Client: The target is the RimJ/RimL family protein N-acetyltransferase from Actinocorallia herbida: MEIRAFEAGDVPGLLRWIDGFEALVLWTGPNRFRWPLDRAQLARYAAEAGTDLLIWSFVDHGAVVGHASLAVDRAAGTARLGRVLVAPEARGRGLGEAVVRAAQRAAFADPGTRRLTLGVYARNTGAVRLYERLGFVREEGAGTQVLVNGVPWSSFEMAVTADAWRSAGPDEHAADRSGIEKRR

The starting nanobody is: QVQLQESGGGLVQAGGSLRLSCAASGSISSSYAMGWYRQAPGKEREFVAGIFSSGSTKYADSVKGRFTISRDNAKNTVYLQMNSLKPEDTAVYYCAVGILVYHRRTGKWELANPYWGQGTQVTVSS

Folding the sequences together gives this model.
Amino acid sequence: MEIRAFEAGDVPGLLRWIDGFEALVLWTGPNRFRWPLDRAQLARYAAEAGTDLLIWSFVDHGAVVGHASLAVDRAAGTARLGRVLVAPEARGRGLGEAVVRAAQRAAFADPGTRRLTLGVYARNTGAVRLYERLGFVREEGAGTQVLVNGVPWSSFEMAVTADAWRSAGPDEHAADRSGIEKRR
Amino acid sequence: QVQLQESGGGLVQAGGSLRLSCAASGSISSSYAMGWYRQAPGKEREFVAGIFSSGSTKYADSVKGRFTISRDNAKNTVYLQMNSLKPEDTAVYYCAVGILVYHRRTGKWELANPYWGQGTQVTVSS
């Protein structure tokens, strides 16, 4: 699996993956985009990429299969993984784990990044279990409820430290490097 | 784009009533809530009330029992019936459309990433 910068050519695919209001809220939460999502909004988002916001496309066998963003706060030594999404046709094949492992490697490749955080909706039990398996620990006291057609979606924060990530067995790092090398 | 037009503000004596209206132009997803904020001089905007297309409502504690939000889905219009008005209700009232969010730490509601109206002045004299 290869990580590259999100490009203008990726916008149509991402727009198709986010096919409803619930998908939009699940992908990015309530604060960044408006429904209906459109090309102009995603173009403005793509243009925000820079040293403090990395926006990624994940490529497997020549196809874009995933998306994520990384907001970097170098003064705090933290990064925030966000907008993690796997293409619908790629779901159920372990690619979600591969995307998050690749994102962890990319985030912690910067030695100034000591802590990686994310938010997750409690109802997304598959993502919660995946993040726990990859060393993320739930943080207490944080969270919101977002009302989606009157239905409350509760969220909470998770984090992993660089030390905890590096203390994972060599098999995780070796397998991840071997399975994530570029394939074209 | 969504544009919001408020009406119904004005001057009223304490204990009186006013009804605010806000008409939306353009398409609003049924997943969005419509609502009201207010801003008194020198203070930050604060959430007043919100309503979904389903009719489900949320209120700030300071107005609960006195204010009633309602919605006409066919007209894309939200109303705020304000009863038992007090001088501390004096503010510019803003219509807003957004996603209802509850913050557990503060116990407060908000409309996230909202479209805003222009605002209408409500003045409650003693």

Consultant: The structures and binding effects discussed here are all computed, and however reasonable they seem, none has been measured.

Client: Numbering each chain sequentially, what does the first trial, Y32D/Y115E, do to the nanobody?

Consultant: Predicted affinity decreases sharply, and no reliable pose emerges. In the starting design, CDR1's Tyr32 rests against target Phe21 and Trp35 and hydrogen-bonds to the Trp35 backbone, while CDR3's Tyr115 lies against target Arg34. Small acids probably cannot replace these broad rings, though either change could be responsible. The starting design remains the template.

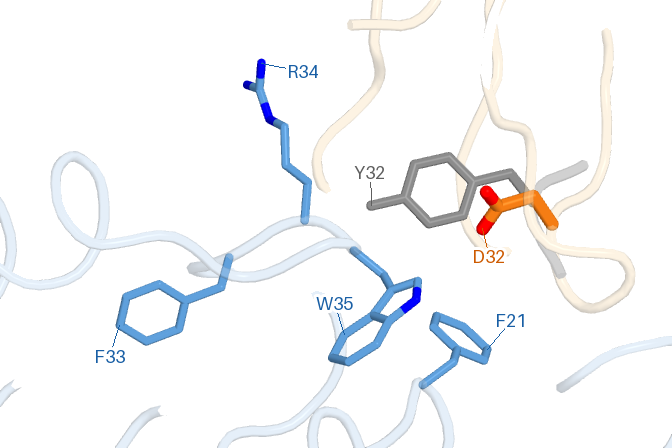
Y32D near target Phe21, Arg34 and Trp35, with the old side chain gray, the new one orange and target residues blue. Dashes in these pictures mark polar contacts in a single prediction; some don't hold up in repeat predictions, and the text doesn't count them.

Client: What about I99F/R104K, in CDR3?

Consultant: The predicted effect is negative. Phe99 keeps the isoleucine's contacts with target Phe21 and Pro30 and also reaches Val25. However, Lys104 only touches target Gly143, losing the arginine's hydrogen bond to Ser154, and binder Asn113 stops packing against target Arg34. The extra hydrophobic contact apparently does not offset these losses.

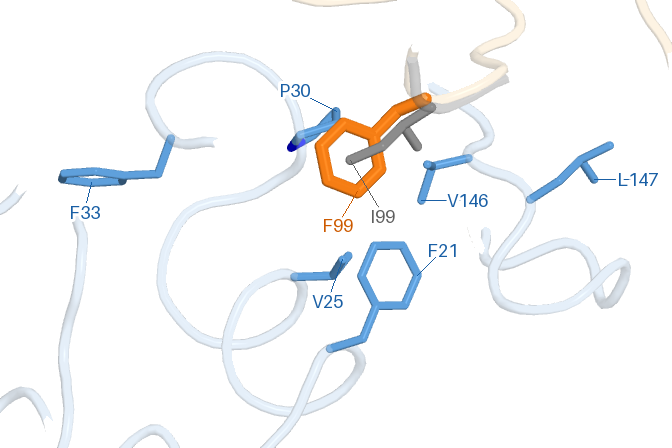
I99F with target Phe21, Val25 and Pro30.

Client: And S30N/S31F, in CDR1?

Consultant: This pair is predicted to weaken binding, and its placement is uncertain. Binder Ser30 has no steady contact, but Ser31 touches target Phe21 and hydrogen-bonds to Asn149. A phenylalanine side chain cannot make that bond, which may contribute.

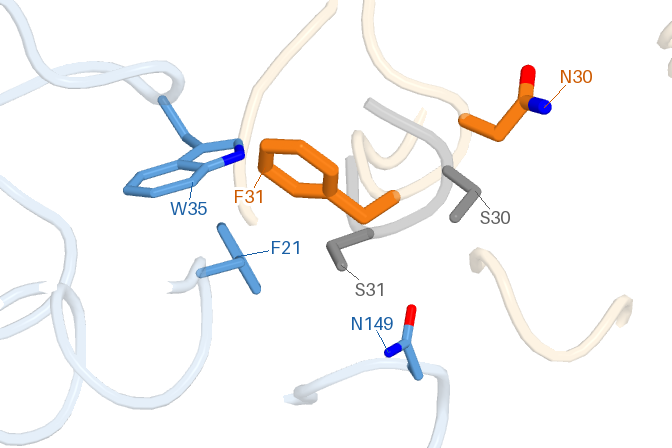
S30N/S31F laid onto the earlier design's pose, near target Phe21, Trp35 and Asn149.

Client: How does R104L fare?

Consultant: Predicted affinity increases greatly. The bond to target Ser154 goes, but Leu104 nestles against target Gly143 and Gln145 and forms a backbone hydrogen bond with Gly143. Binder Leu100 and Tyr102 already pair with the backbone of target Leu147 and Gln145, so leucine seems to let CDR3 extend its pairing along that strand. This becomes the template.

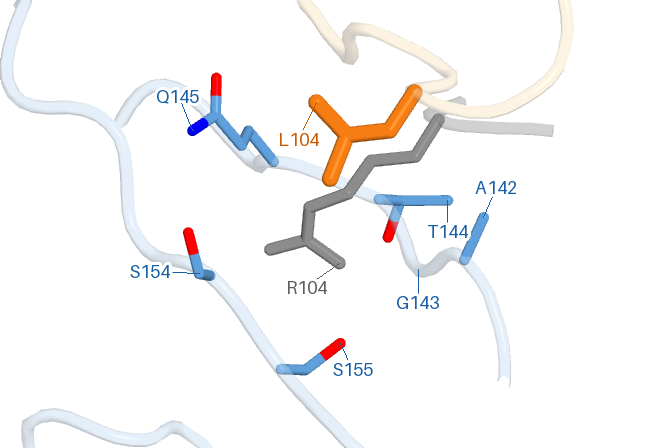
R104L beside target Gly143, Gln145 and Ser154.

Client: What happens with Y32F/R105L?

Consultant: It is predicted to be very damaging, with no dependable pose. In the template, binder Tyr32 hydrogen-bonds to the backbone of target Trp35, and Arg105 touches target Ala142. Phenylalanine keeps the ring but lacks the hydroxyl, so a polar group may matter at 32, although the change at 105 could equally be the cause.

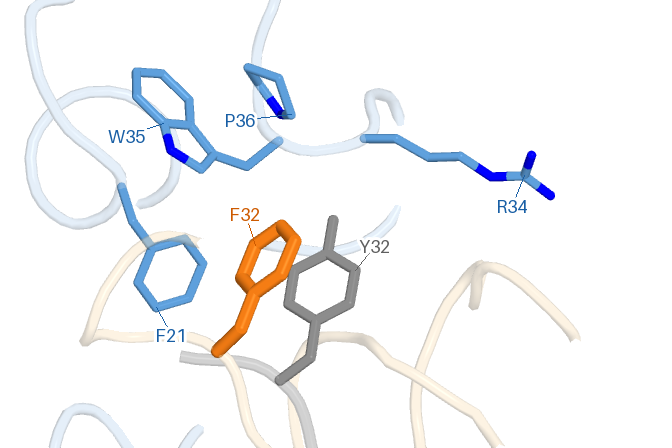
Y32F near target Phe21 and Trp35.

Client: And A33V, in CDR1?

Consultant: Predicted affinity decreases. Neither residue steadily touches the target, yet binder Val101 loses contact with target Val146, and binder Asn113 loses its hydrogen bond to the target's Phe33 backbone. The branched side chain may be nudging CDR3 out of position.

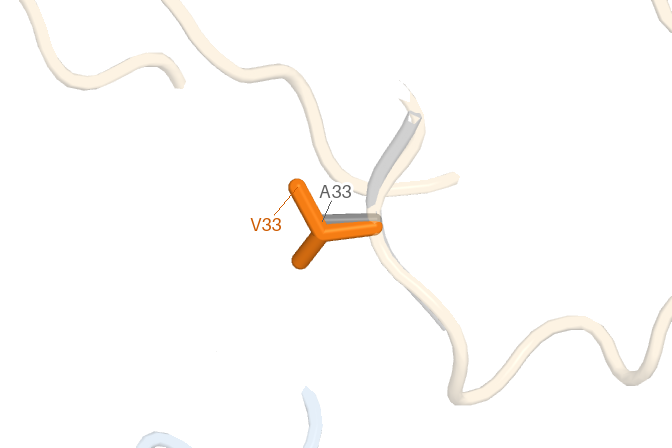
A33V, with no target residue close enough to be drawn.

Client: What does W109M/P114L do?

Consultant: The predicted effect is strongly negative, and the model finds no convincing pose. Binder Trp109 normally covers target Leu147, while the backbone of Pro114 hydrogen-bonds to target Arg34. Methionine offers less surface, and leucine lacks proline's rigidity, so either could unsettle CDR3.

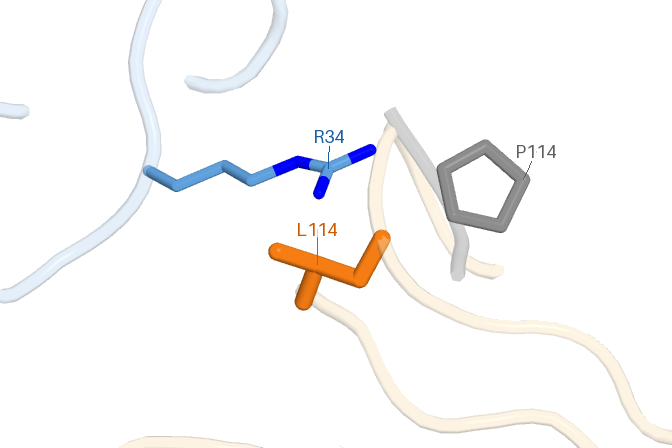
P114L beside target Arg34.

Client: How about S31N/K58Y?

Consultant: This is predicted to be advantageous. Binder Asn31 still touches target Phe21, though the serine's bond to Asn149 is absent here. In CDR2, Tyr58 grazes target Leu147, where lysine had no steady contact, while binder Val101 loses its contact with target Val146. A ring near Leu147 is chemically sensible, but these contacts don't clearly explain the gain or assign the credit. Both changes join the template.

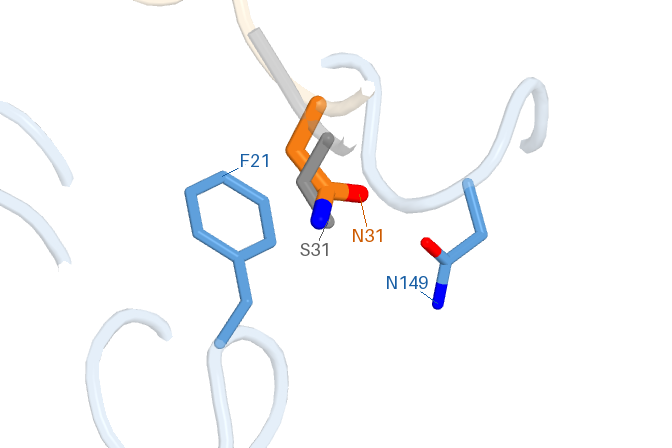
S31N with target Phe21 and Asn149.

Client: And S29N/G107R?

Consultant: The pair is predicted to strengthen binding. Binder position 29 only brushes target Trp35 before and after, and position 107 has no steady contact either way. Binder Asn31 now packs against target Asn149, so the benefit may be indirect, perhaps through loop shape. Both are carried forward.

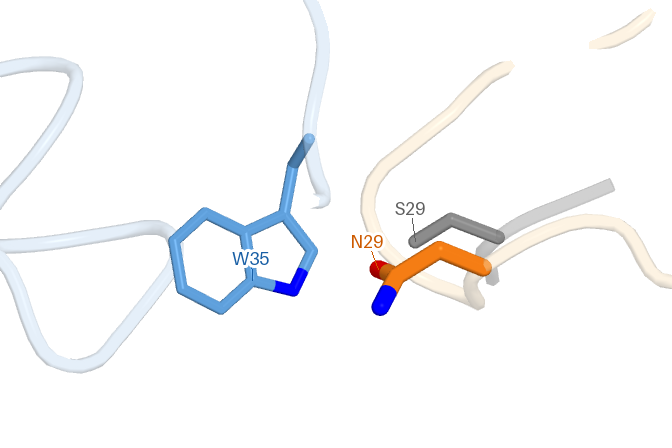
S29N near target Trp35.

Client: What comes of N29R/V101R?

Consultant: Predicted affinity decreases steeply, leaving no trustworthy pose. Binder Asn29 is peripheral, just skimming target Trp35, whereas Val101 sits against target Pro30 and Thr144, amid the paired stretch of CDR3. A long, charged side chain plausibly fits badly there, though the changes aren't separated.

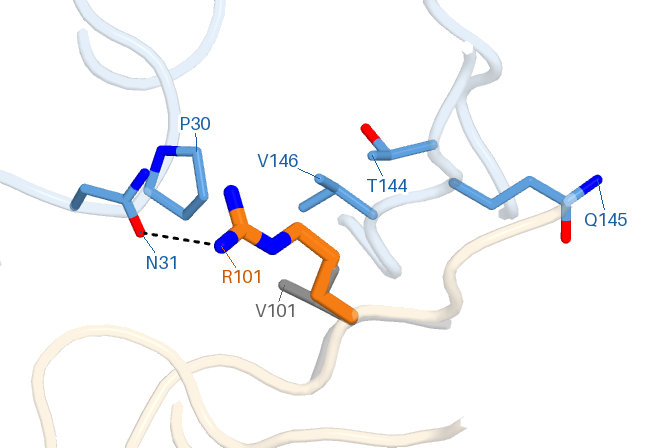
V101R among target Pro30, Thr144 and Val146.

Client: What about L104H/N113Q?

Consultant: It is predicted to weaken binding. His104 keeps the leucine's contacts, including the backbone bond to target Gly143, and adds target Ala142 and Thr144. Gln113 stays against target Asn31 and Arg34 and reaches Arg32, but loses the asparagine's hydrogen bond to the Phe33 backbone. The longer amide may overshoot its partner; in any case, wider contact doesn't help here.

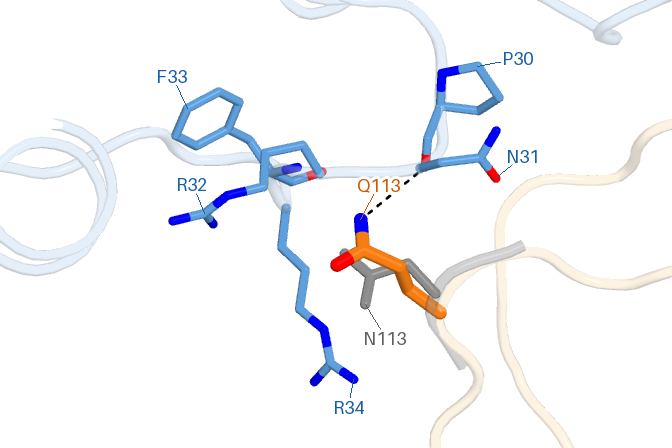
N113Q alongside target Asn31, Arg32, Phe33 and Arg34.

Client: And V101N/P114L?

Consultant: The predicted effect is severely negative, with the pose unresolved. Asparagine puts a polar group where binder Val101 meets target Pro30 and Thr144, and leucine replaces the proline whose backbone bonds to target Arg34. Each position has now featured in another heavy loss, but always with a second change.

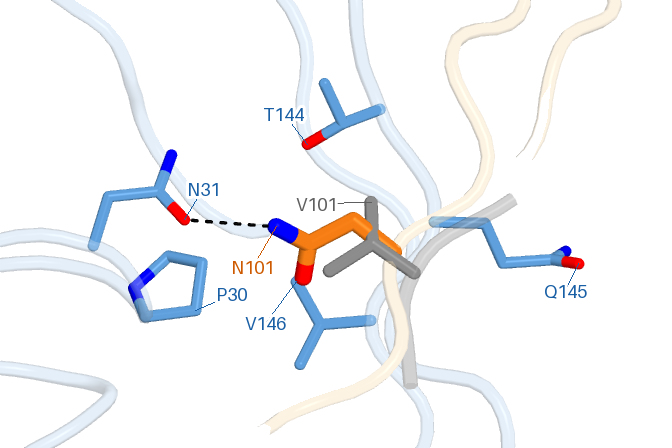
V101N near target Pro30 and Thr144.

Client: How does N31D do?

Consultant: Predicted affinity decreases. In the template, binder Asn31 packs against target Phe21 and Asn149 and hydrogen-bonds to both the backbone and side chain of Asn149. Aspartate keeps the Phe21 contact and the bond to the backbone, but loses the rest. Since the shapes are so similar, a neutral amide that can both donate and accept hydrogen bonds seems the better match.

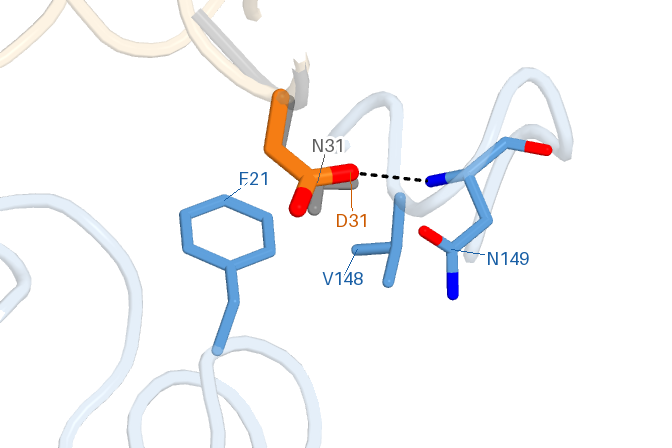
N31D with target Phe21 and Asn149.

Client: What about I99V/Y115H?

Consultant: This is predicted to be tolerated, with essentially no change. Val99 still meets target Phe21 and Pro30, while His115 only grazes target Arg34, which tyrosine packed against. Binder Val101 shifts its contact from target Pro30 to Val146. Both positions appear to accept somewhat smaller side chains, but the template stays as it is.

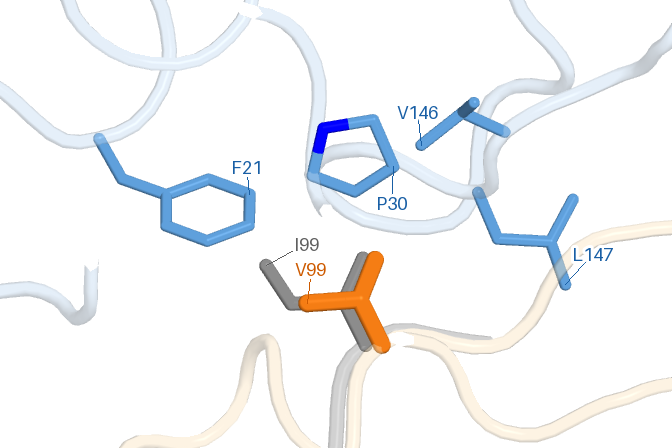
I99V near target Phe21 and Pro30.

Client: And F52L/V101L?

Consultant: The pair is predicted to be damaging. In CDR2, Phe52 lies against target Leu147, which Leu52 hardly reaches. Leu101 keeps the valine's contacts with target Pro30 and Thr144 and adds Val146. Thinner cover over Leu147 may be the cost, or leucine may suit the strand less well than valine.

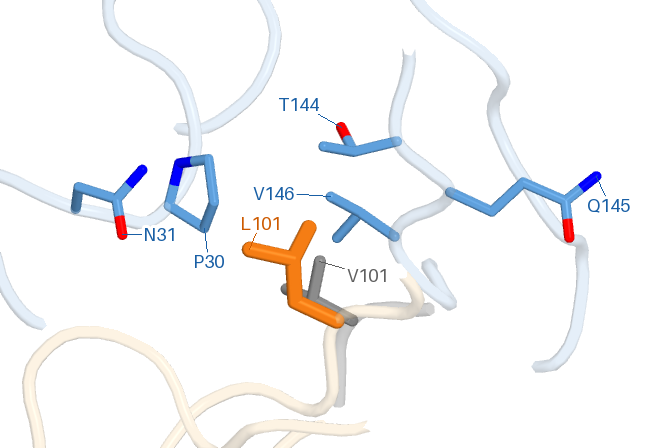
V101L among target Pro30, Thr144 and Val146.

Client: What does L100F do?

Consultant: It is predicted to weaken binding greatly. Binder Leu100 packs on target Leu147 and pairs with its backbone. Phe100 loses that hydrogen bond and makes only glancing contact with target Gln145, Val146 and Leu147. The ring is probably too bulky to let the backbones meet.

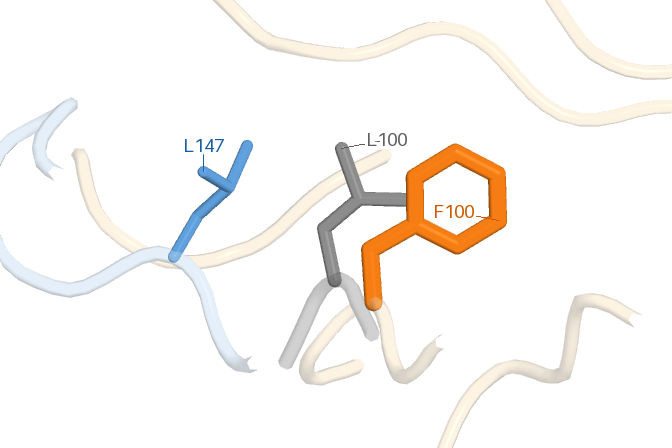
L100F beside target Leu147.

Client: How about N31F?

Consultant: The predicted effect is negative. Binder Phe31 touches target Phe21, Trp35 and Asn149, but the asparagine's hydrogen bonds to Asn149 disappear, and binder Tyr32 loses contact with target Phe21. Added aromatic surface seems a poor trade for that polar fit.

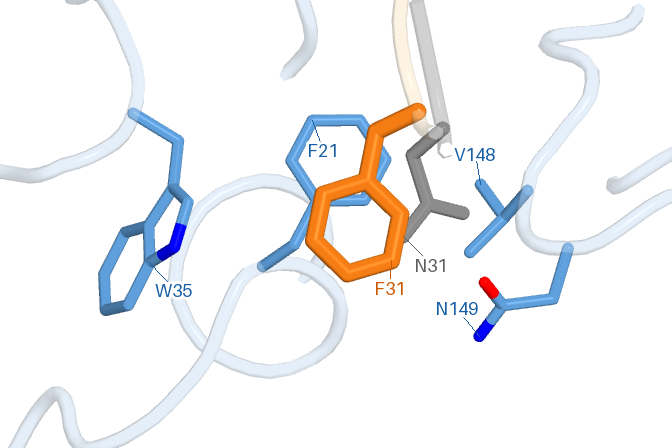
N31F with target Phe21, Trp35 and Asn149.

Client: And N31G/Y32N?

Consultant: Predicted affinity decreases substantially. Gly31 gives up the bonds to target Asn149 and merely skims target Phe21 and Leu147. Asn32 still bonds to the target's Trp35 backbone but no longer packs on Phe21. Elsewhere, binder Asn29 settles against target Trp35, and binder Ala112 replaces Asn113 against target Asn31. Keeping the Trp35 bond is not enough, probably because so much packing around Phe21 is lost along with the Asn149 bonds.

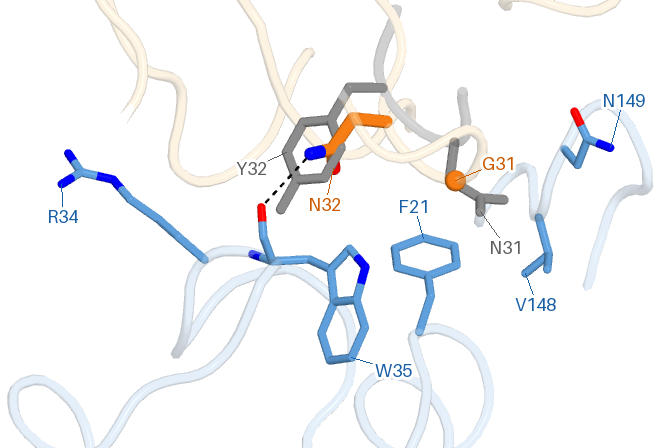
N31G/Y32N near target Phe21, Trp35 and Asn149.

Client: Which design comes out best overall?

Consultant: The one carrying S29N/S31N/K58Y/R104L/G107R, with much higher predicted affinity than the start and a confidently modelled interface: QVQLQESGGGLVQAGGSLRLSCAASGSINSNYAMGWYRQAPGKEREFVAGIFSSGSTYYADSVKGRFTISRDNAKNTVYLQMNSLKPEDTAVYYCAVGILVYHLRTRKWELANPYWGQGTQVTVSS

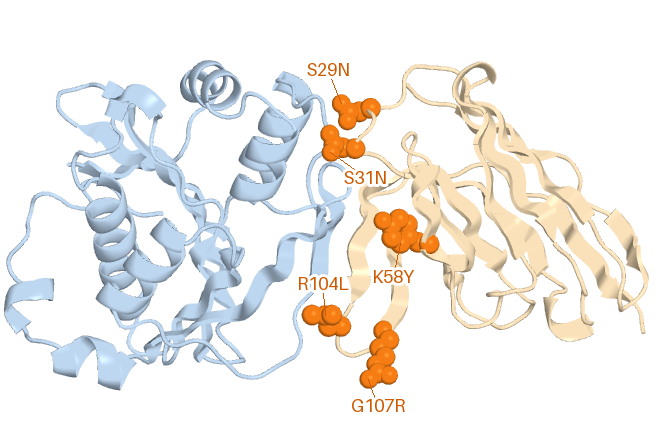
The whole final complex, with the target pale blue, the binder pale orange and side chains that differ from the start as orange spheres.

Client: So what does this target want from a binder?

Consultant: The predictions favor a CDR3 whose backbone pairs with the target from Gly143 to Leu147, through binder Leu100, Tyr102 and Leu104. Leucine at 104 is the one gain traced to a single change. Compact hydrophobic side chains suit binder positions 99 to 101: isoleucine or valine at 99 against target Phe21 and Pro30, leucine at 100 and valine at 101. The binder's aromatic Phe52, Tyr58 and Trp109 gather around target Leu147.

In CDR1, the predictions favor asparagine at 31 to bond with target Asn149, and tyrosine at 32 to pack on target Phe21 while bonding to the Trp35 backbone. Binder Asn113 and Pro114 hold the target loop at Phe33 and Arg34, with tyrosine or histidine at 115 alongside.

The clearest things to avoid in the binder are phenylalanine at 100, aspartate or phenylalanine at 31, and valine at 33. Polar or charged residues at 101 and replacements for Tyr32 or Pro114 also look risky, though that evidence comes only from paired changes.